User: The target is the rubrerythrin diiron-binding domain-containing protein from a candidate division WOR-3 bacterium.

Target sequence: MFTQSEIINIAVAVEESGFEFYKEAEKIAPKELKEVFEFLAKEEIKHKELFEEILRGLKGQEERRINDEDYEQYVKAIGHLAVFKKNELKEKIASLNTPEKIISFAIEMEITSINYYTFLLEVEPEKNRPLLNQIIAEERKHLKTLTGILEKLQK

Starting minibinder: NDRDDIILGYERAFRRYLRARRRARSRGERRRAAARLRREFRRLERRYRNGSPDVRELLAFLGEQLAEVLSNV

A model of the two together, with the target as the first chain:
């Protein structure tokens, strides 16, 4: 069973992986996309810090366990699907040999984040909902930016 | 575009599933919520099956996500 600290730590790891992805993508991106990836990397760090604030709010408190067998499998899957070791990330980005493939993978990452944070809305205390809704809204803006770029690249 | 339609359709279905799951009071209700999510996703797959390689890749990715969400249901 997962504690609330454990499920939020996965969100921290998801944001850290997103940051590292965007930093690596920025290095190899065409000039016109570097600014976008730099911005998105900064946004991931902001979101990581917001999740770390939630963790600090749990410090020294008795934590509830998320006692739902289906949720346990989903949380484990997110750690596998959305959290990358650094060497895995570099290999993944090397395999994404066009701007279109890089943007497509970024879209998948943003979707995964939105889905996980939507799950967090259903299991987190009400006091955390305004912050989670803010993060989700920002991730949706990122997603719309990325899908717009992909559409232009494919014309 | 097709990608935006698929993403939005999936997000609506997933959110609907999570709300139904939260309200569920029995294993049967949880199973019905899962079956609905599977049906909604299969409709998206059928609607866009003849899409571009990118669209089909997105559907495969979402299918993998769905399978992880519903692995025990």
């Amino acid at each position: 069973m997962f504690t609330q600290s454990e499920i939020i730590n996965i969100a921290v790891a998801v944001e850290e992986s997103g940051f590292e992805f965007y930093k690596e993508a920025e290095k190899i991106a065409p000039k016109e996309l570097k600014e976008v990836f730099e911005f998105l990397a900064k946004e991931e760090i902001k979101h990581k810090e917001l999740f770390e604030e939630i963790l600090r709010g749990l410090k020294g408190q008795e934590e509830r366990r998320i006692n739902d067998e289906d949720y346990e499998q989903y949380v484990k899957a997110i750690g596998h699907l959305a959290v990358f070791k650094k060497n895995e990330l570099k290999e993944k980005i090397a395999s994404l040999n066009t701007p279109e493939k890089i943007i497509s993978f970024a879209i998948e990452m943003e979707i995964t984040s939105i889905n996980y944070y939507t799950f967090l809305l259903e299991v987190e205390p009400e006091k955390n909902r305004p912050l989670l809704n803010q993060i989700i809204a920002e991730e949706r803006k990122h997603l719309k930016t990325l899908t717009g770029i992909l559409e232009k690249l494919q014309k | 575009n097709d990608r935006d339609d698929i993403i939005l359709g999936y997000e609506r279905a997933f959110r609907r599933y999570l709300r139904a799951r939260r309200r569920a009071r029995s294993r049967g209700e949880r199973r019905r919520a899962a079956a609905r999510l599977r049906r909604e996703f299969r409709r998206l797959e059928r609607r866009y099956r003849n899409g571009s390689p990118d669209v089909r890749e997105l559907l495969a990715f979402l299918g993998e996500q769905l399978a992880e969400v519903l692995s025990n249901v």

Reply: All structures and binding effects discussed here are computed predictions, not laboratory measurements.

User: What does D4→T + R15→H + L58→F do to the binder?

Reply: It brings a large predicted loss, so the starting design remains the parent. In the parent's helix 1, D4 hydrogen-bonds to target T147, and R15 rests on target T118, near the like-charged R140. L58, in helix 3, only grazes target I111. The mutant cannot be placed reliably on the target, and no single replacement can be blamed.

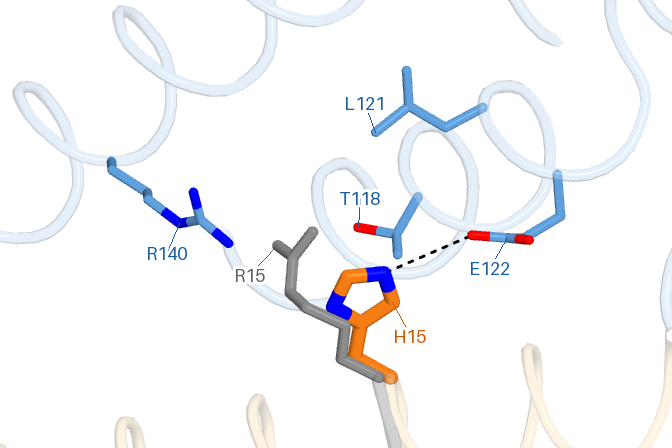
R15→H near target T118, L121, E122 and R140, with the old side chain gray, the new one orange and target residues blue. In every panel, a dashed line is a polar contact in that particular model; the text counts only contacts that most of the models share.

User: How about F61→Y, in helix 3?

Reply: This mutant ranks lower and is dropped. F61 lies against target E108 and I111. Tyrosine keeps the E108 contact and hydrogen-bonds to target T112, but gives up I111. Nonpolar contact may be worth more here than an added hydroxyl, although contacts also shift elsewhere.

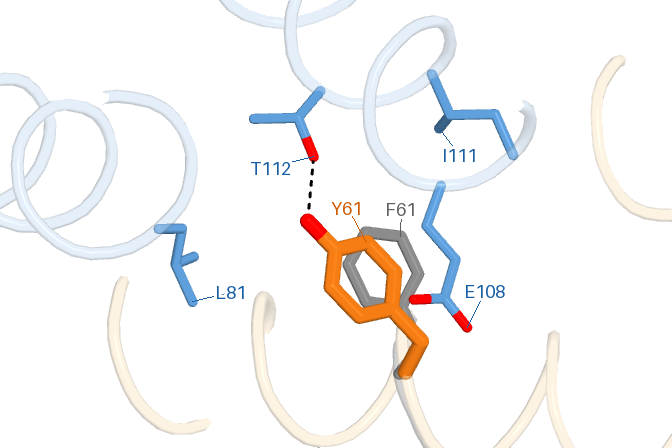
F61→Y among target L81, E108, I111 and T112.

User: And F14→L, in helix 1?

Reply: Predicted binding is reduced, so the parent stands. Both side chains touch target Y74 and N115, which leaves the loss without a clear local explanation. Changes farther away may contribute: despite some new contacts, binder F61 leaves target I111, and binder R21 leaves target Y71.

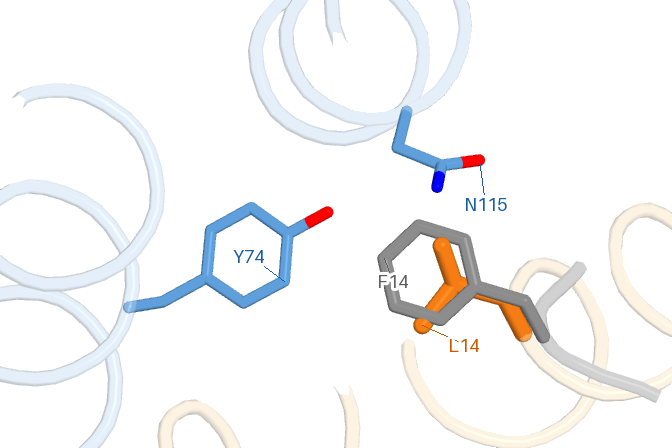
F14→L beside target Y74 and N115.

User: What happens with Y10→L + R22→Y + E57→N?

Reply: It underperforms badly in silico and is discarded. In the parent's helix 1, Y10 brushes target N115, while R22 forms a salt bridge with target E122 near the positive R129. E57, in helix 3, sits close to the similarly negative target E108. Losing the salt bridge could hurt, but the mutant has no dependable bound model, and the three effects cannot be separated.

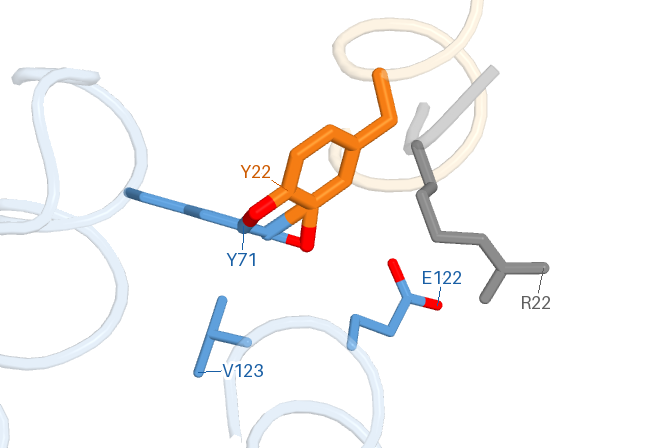
R22→Y with target Y71, E122 and V123.

User: How does I7→V fare?

Reply: It ranks far lower, and I7 stays. This helix 1 isoleucine nestles against target I111 and L143, while the valine mutant has no trustworthy placement. Valine is just one carbon smaller, which suggests that this hydrophobic patch needs the full reach of isoleucine.

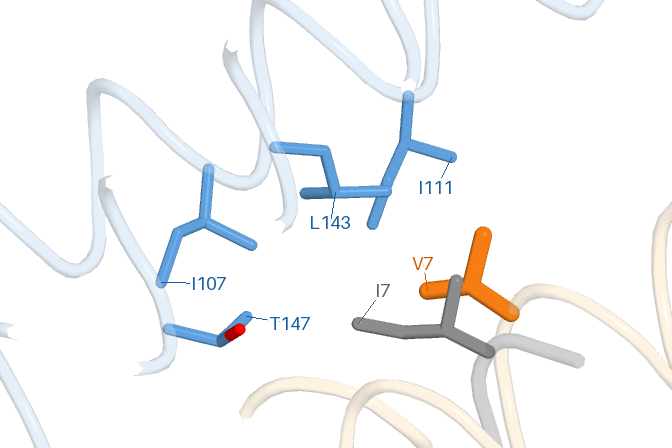
I7→V among target I107, I111, L143 and T147.

User: What about L62→F?

Reply: Predicted binding is sharply reduced, so the parent keeps L62. That helix 3 leucine makes only glancing contact with target I111, and how the mutant would sit is uncertain. A bulky ring might crowd the interface or the binder's own helices, but the contacts do not settle it.

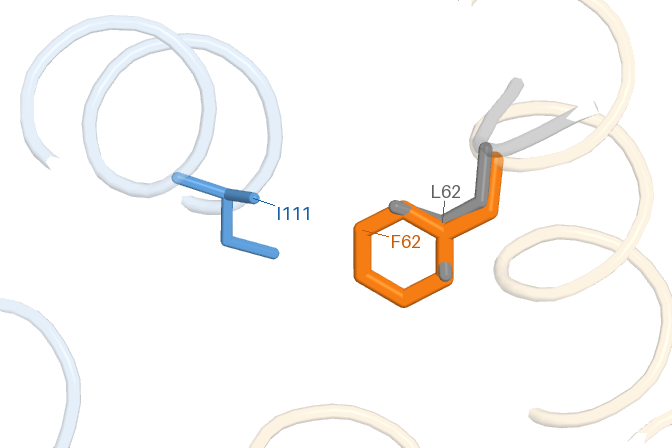
L62→F next to target I111.

User: And N1→G + D4→H + E57→A?

Reply: The result is a large predicted loss, and none is kept. In the parent, N1 in the opening loop hydrogen-bonds to target E151, and D4 to target T147. No convincing complex emerges for the mutant. Disturbing those bonds may outweigh any relief from removing binder E57's charge near target E108.

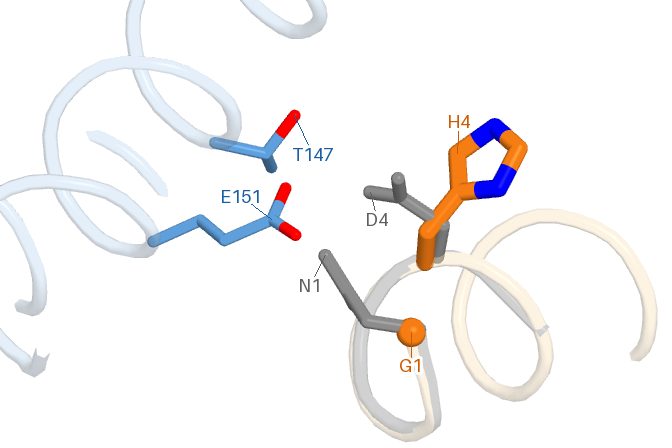
D4→H and N1→G, laid onto the parent's pose, with target T147 and E151.

User: What does R21→K do?

Reply: This mutant ranks far below the parent and is set aside. R21, in helix 1, forms salt bridges with target D68 and D70 and leans on D70 and Y71. Lysine still touches the latter pair and hydrogen-bonds to the D70 backbone, but makes neither bridge. A new bridge from binder R30 to target D70 does not rescue it. Arginine's broad, branched tip probably spans the acidic pair in a way lysine cannot.

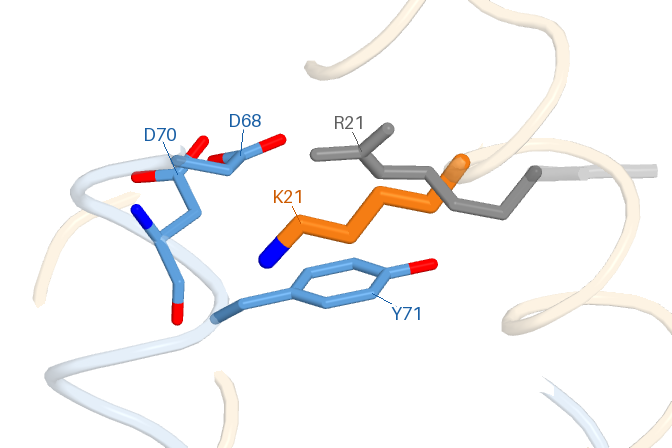
R21→K facing target D68, D70 and Y71.

User: How does E68→I, in helix 3, compare?

Reply: It gives a predicted gain and becomes the parent. Binder E68 touches target A77, whereas isoleucine reaches target Y74 and L81. This largely nonpolar surface plausibly suits a hydrocarbon side chain better than a carboxylate, which is costly to remove from water.

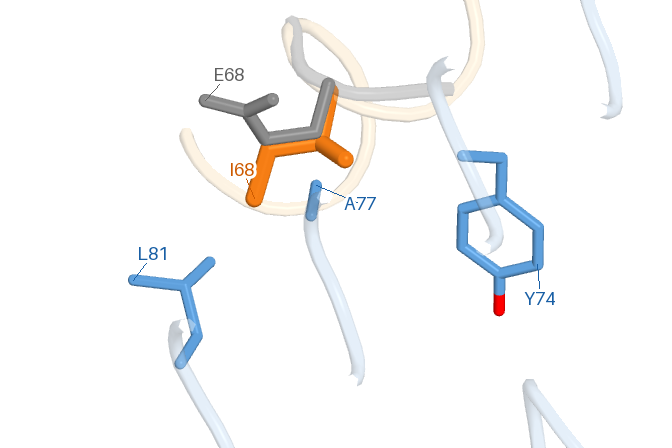
E68→I beside target Y74, A77 and L81.

User: And I68→L at the same position?

Reply: Leucine outperforms isoleucine in silico and is carried forward. Both meet target Y74 and L81, so the contacts alone do not explain the difference. Leucine branches farther from the backbone and is generally more comfortable in a helix, which may help.

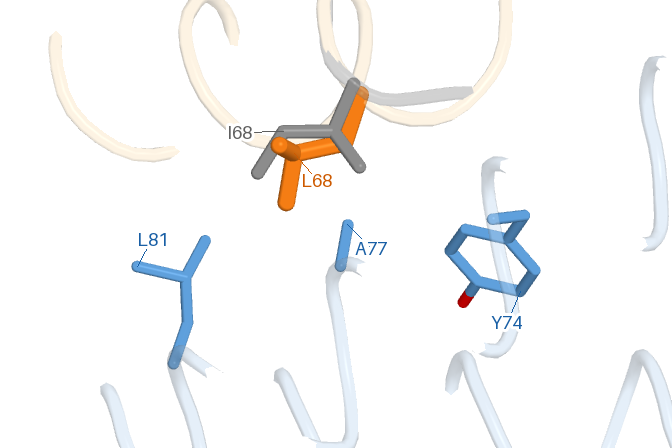
I68→L with target Y74, A77 and L81.

User: What comes of D4→L + L8→D + L18→F, all in helix 1?

Reply: Predicted binding is essentially unchanged, and the parent stays. L4 trades the hydrogen bond to target T147 for packing against K144 and T147. Binder position 8 has no consistent target contact before or after. F18 covers the same target residues as L18: Y71, T118, F119 and E122. The replacements could each be neutral, or their effects could cancel.

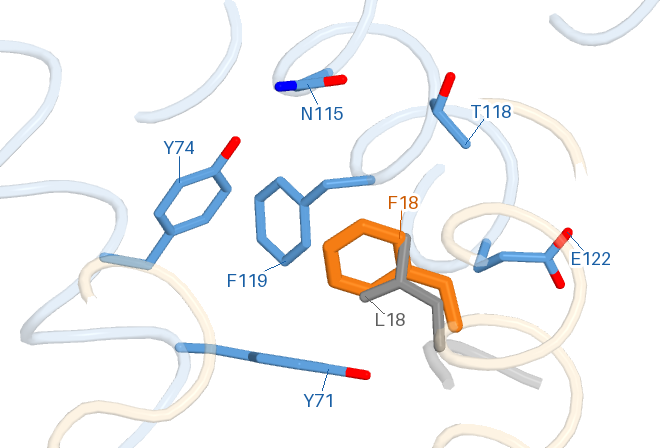
L18→F among target Y71, T118, F119 and E122.

User: What about S71→A, in the binder's closing loop?

Reply: It ranks about level with the parent and is not adopted. Serine and alanine both merely skim target Q73, so the hydroxyl seems to contribute little in this parent.

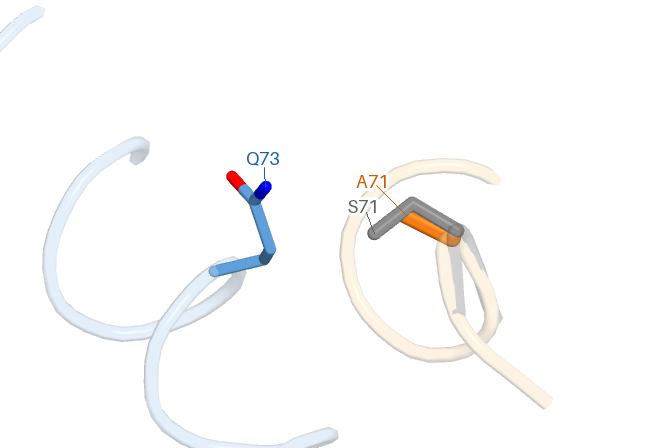
S71→A near target Q73.

User: How does R3→L do?

Reply: Predicted binding is improved, making this mutant the parent. Near the start of helix 1, R3 lies against target L150, while leucine settles on target T147. A compact, uncharged side chain may fit this stretch of target helix better. The benefit could also be indirect, since binder D54 now touches target L150 and binder R30 bridges to target D70, though binder L68 loses target L81.

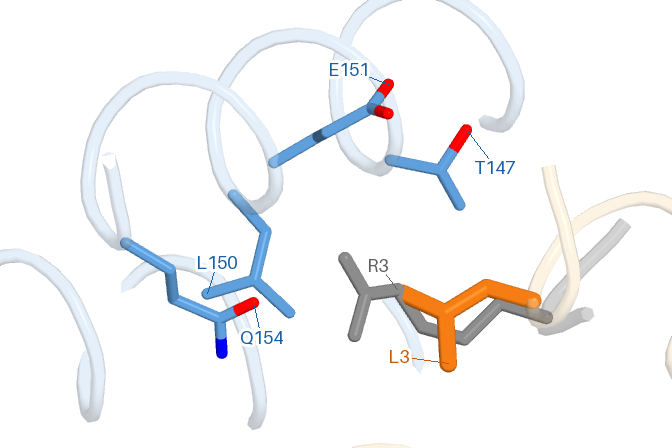
R3→L alongside target T147, L150, E151 and Q154.

User: And V69→A, in helix 3?

Reply: There is no clear predicted gain or loss, so V69 remains. Alanine still touches target Y74, suggesting that valine's extra bulk is dispensable. Elsewhere, binder Q65 gains a hydrogen bond to target N115, while binder F14 and L18 each lose some packing.

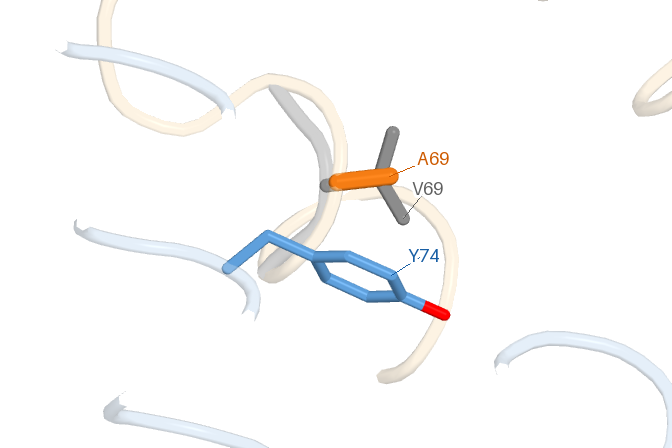
V69→A against target Y74.

User: What happens with D4→L + F14→L + L18→F?

Reply: The mutant ranks higher, and all three replacements enter the parent. L4 gives up the hydrogen bond to target T147 and lies against L143 and K144. L14 keeps target N115 but loses T118, while F18 retains target Y71, T118, F119 and E122. Binder N1 switches its hydrogen bond from target E151 to T147, binder Q65 bonds to target N115, and binder L68 regains target L81.

No single replacement earns the credit. F14→L alone underperforms in the starting design, and the other two are neutral alongside L8→D in an earlier parent. Perhaps a smaller residue at 14 complements a larger one a helical turn away at 18, or perhaps D8 masks a benefit in that earlier mutant.

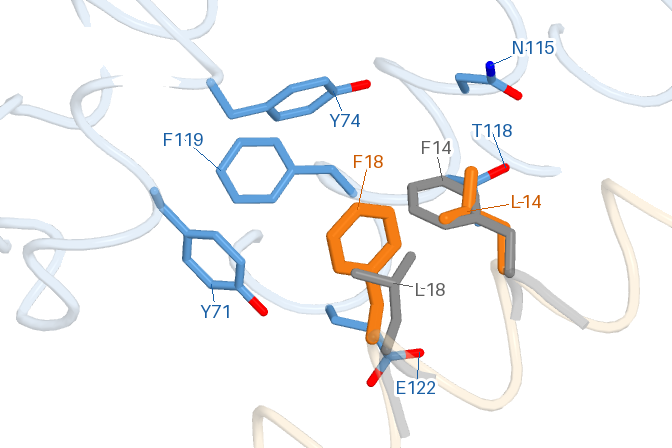
L18→F and F14→L with target Y71, Y74, N115, T118, F119 and E122.

User: How about D2→E + S71→A + N72→G?

Reply: It performs much like the parent in silico and is not kept. Binder position 2, in helix 1, has no lasting target contact either way. In the closing loop, A71 touches target Q73 without serine's hydrogen bond. G72 loses asparagine's bond to target Q73 and most of its contact with D70. These bonds seem to add little, possibly because water competes for them.

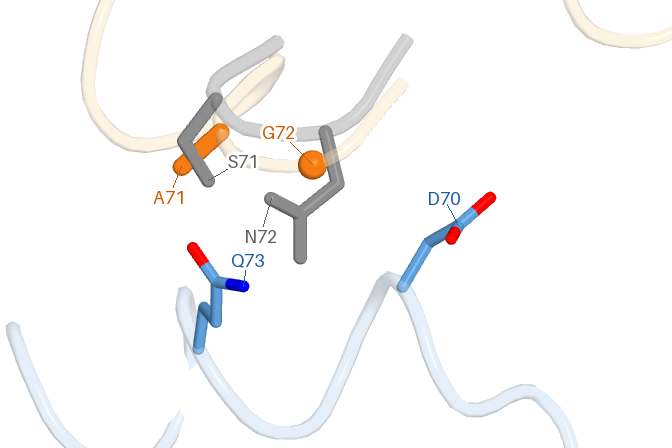
N72→G and S71→A near target D70 and Q73.

User: And D54→S, in helix 3?

Reply: Predicted binding holds about steady, and the parent keeps D54. Serine preserves the hydrogen bond to target Q154 but lets go of L150. Binder L3 picks up that contact, which may compensate.

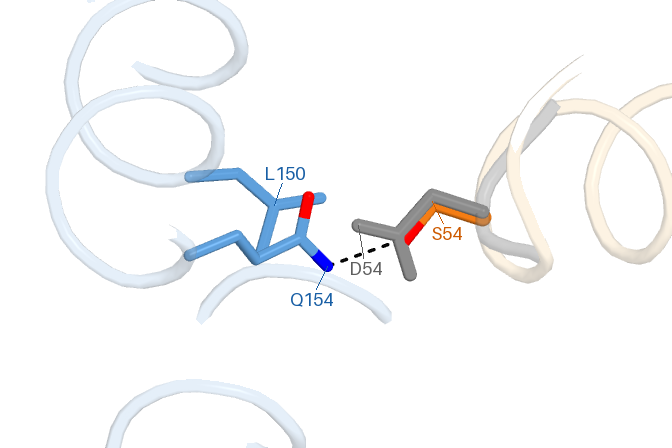
D54→S beside target L150 and Q154.

User: Which design is best overall, and what does this target want from a binder?

Reply: The best carries R3→L + D4→L + F14→L + L18→F + E68→L. It ranks far above the start in predicted binding, and its interface is modelled with confidence.

Final sequence: NDLLDIILGYERALRRYFRARRRARSRGERRRAAARLRREFRRLERRYRNGSPDVRELLAFLGEQLALVLSNV

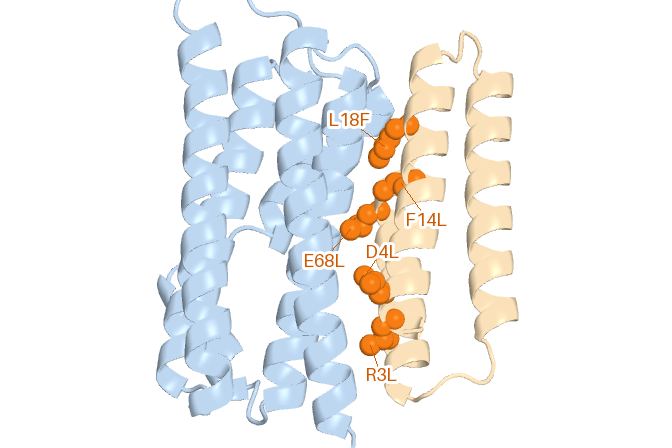
The whole final complex, with the target pale blue, the binder pale orange and side chains that differ from the start as orange spheres.

The predictions favor hydrophobic side chains along binder helices 1 and 3. In helix 1, that means leucine at 3 against target T147 and isoleucine at 7 against target I111 and L143. L4, L14 and F18 are favored as a set, with the ring lying across target Y71, T118, F119 and E122. In helix 3, the preferences are phenylalanine at 61, against target E108 and I111, and leucine at 68, against target A77 and L81.

Among polar contacts, arginine at binder position 21 has the strongest support, pairing with target D68 and D70. Binder E11 also bridges to target R140, though no mutant tests it. Binder positions 2, 54, 69, 71 and 72 tolerate the replacements tried.

The predictions argue against shortening binder I7 to valine, exchanging R21 for lysine, adding a hydroxyl to F61 or enlarging L62 to phenylalanine. At those positions, similar chemistry is not enough, and the target appears to want a particular side-chain shape.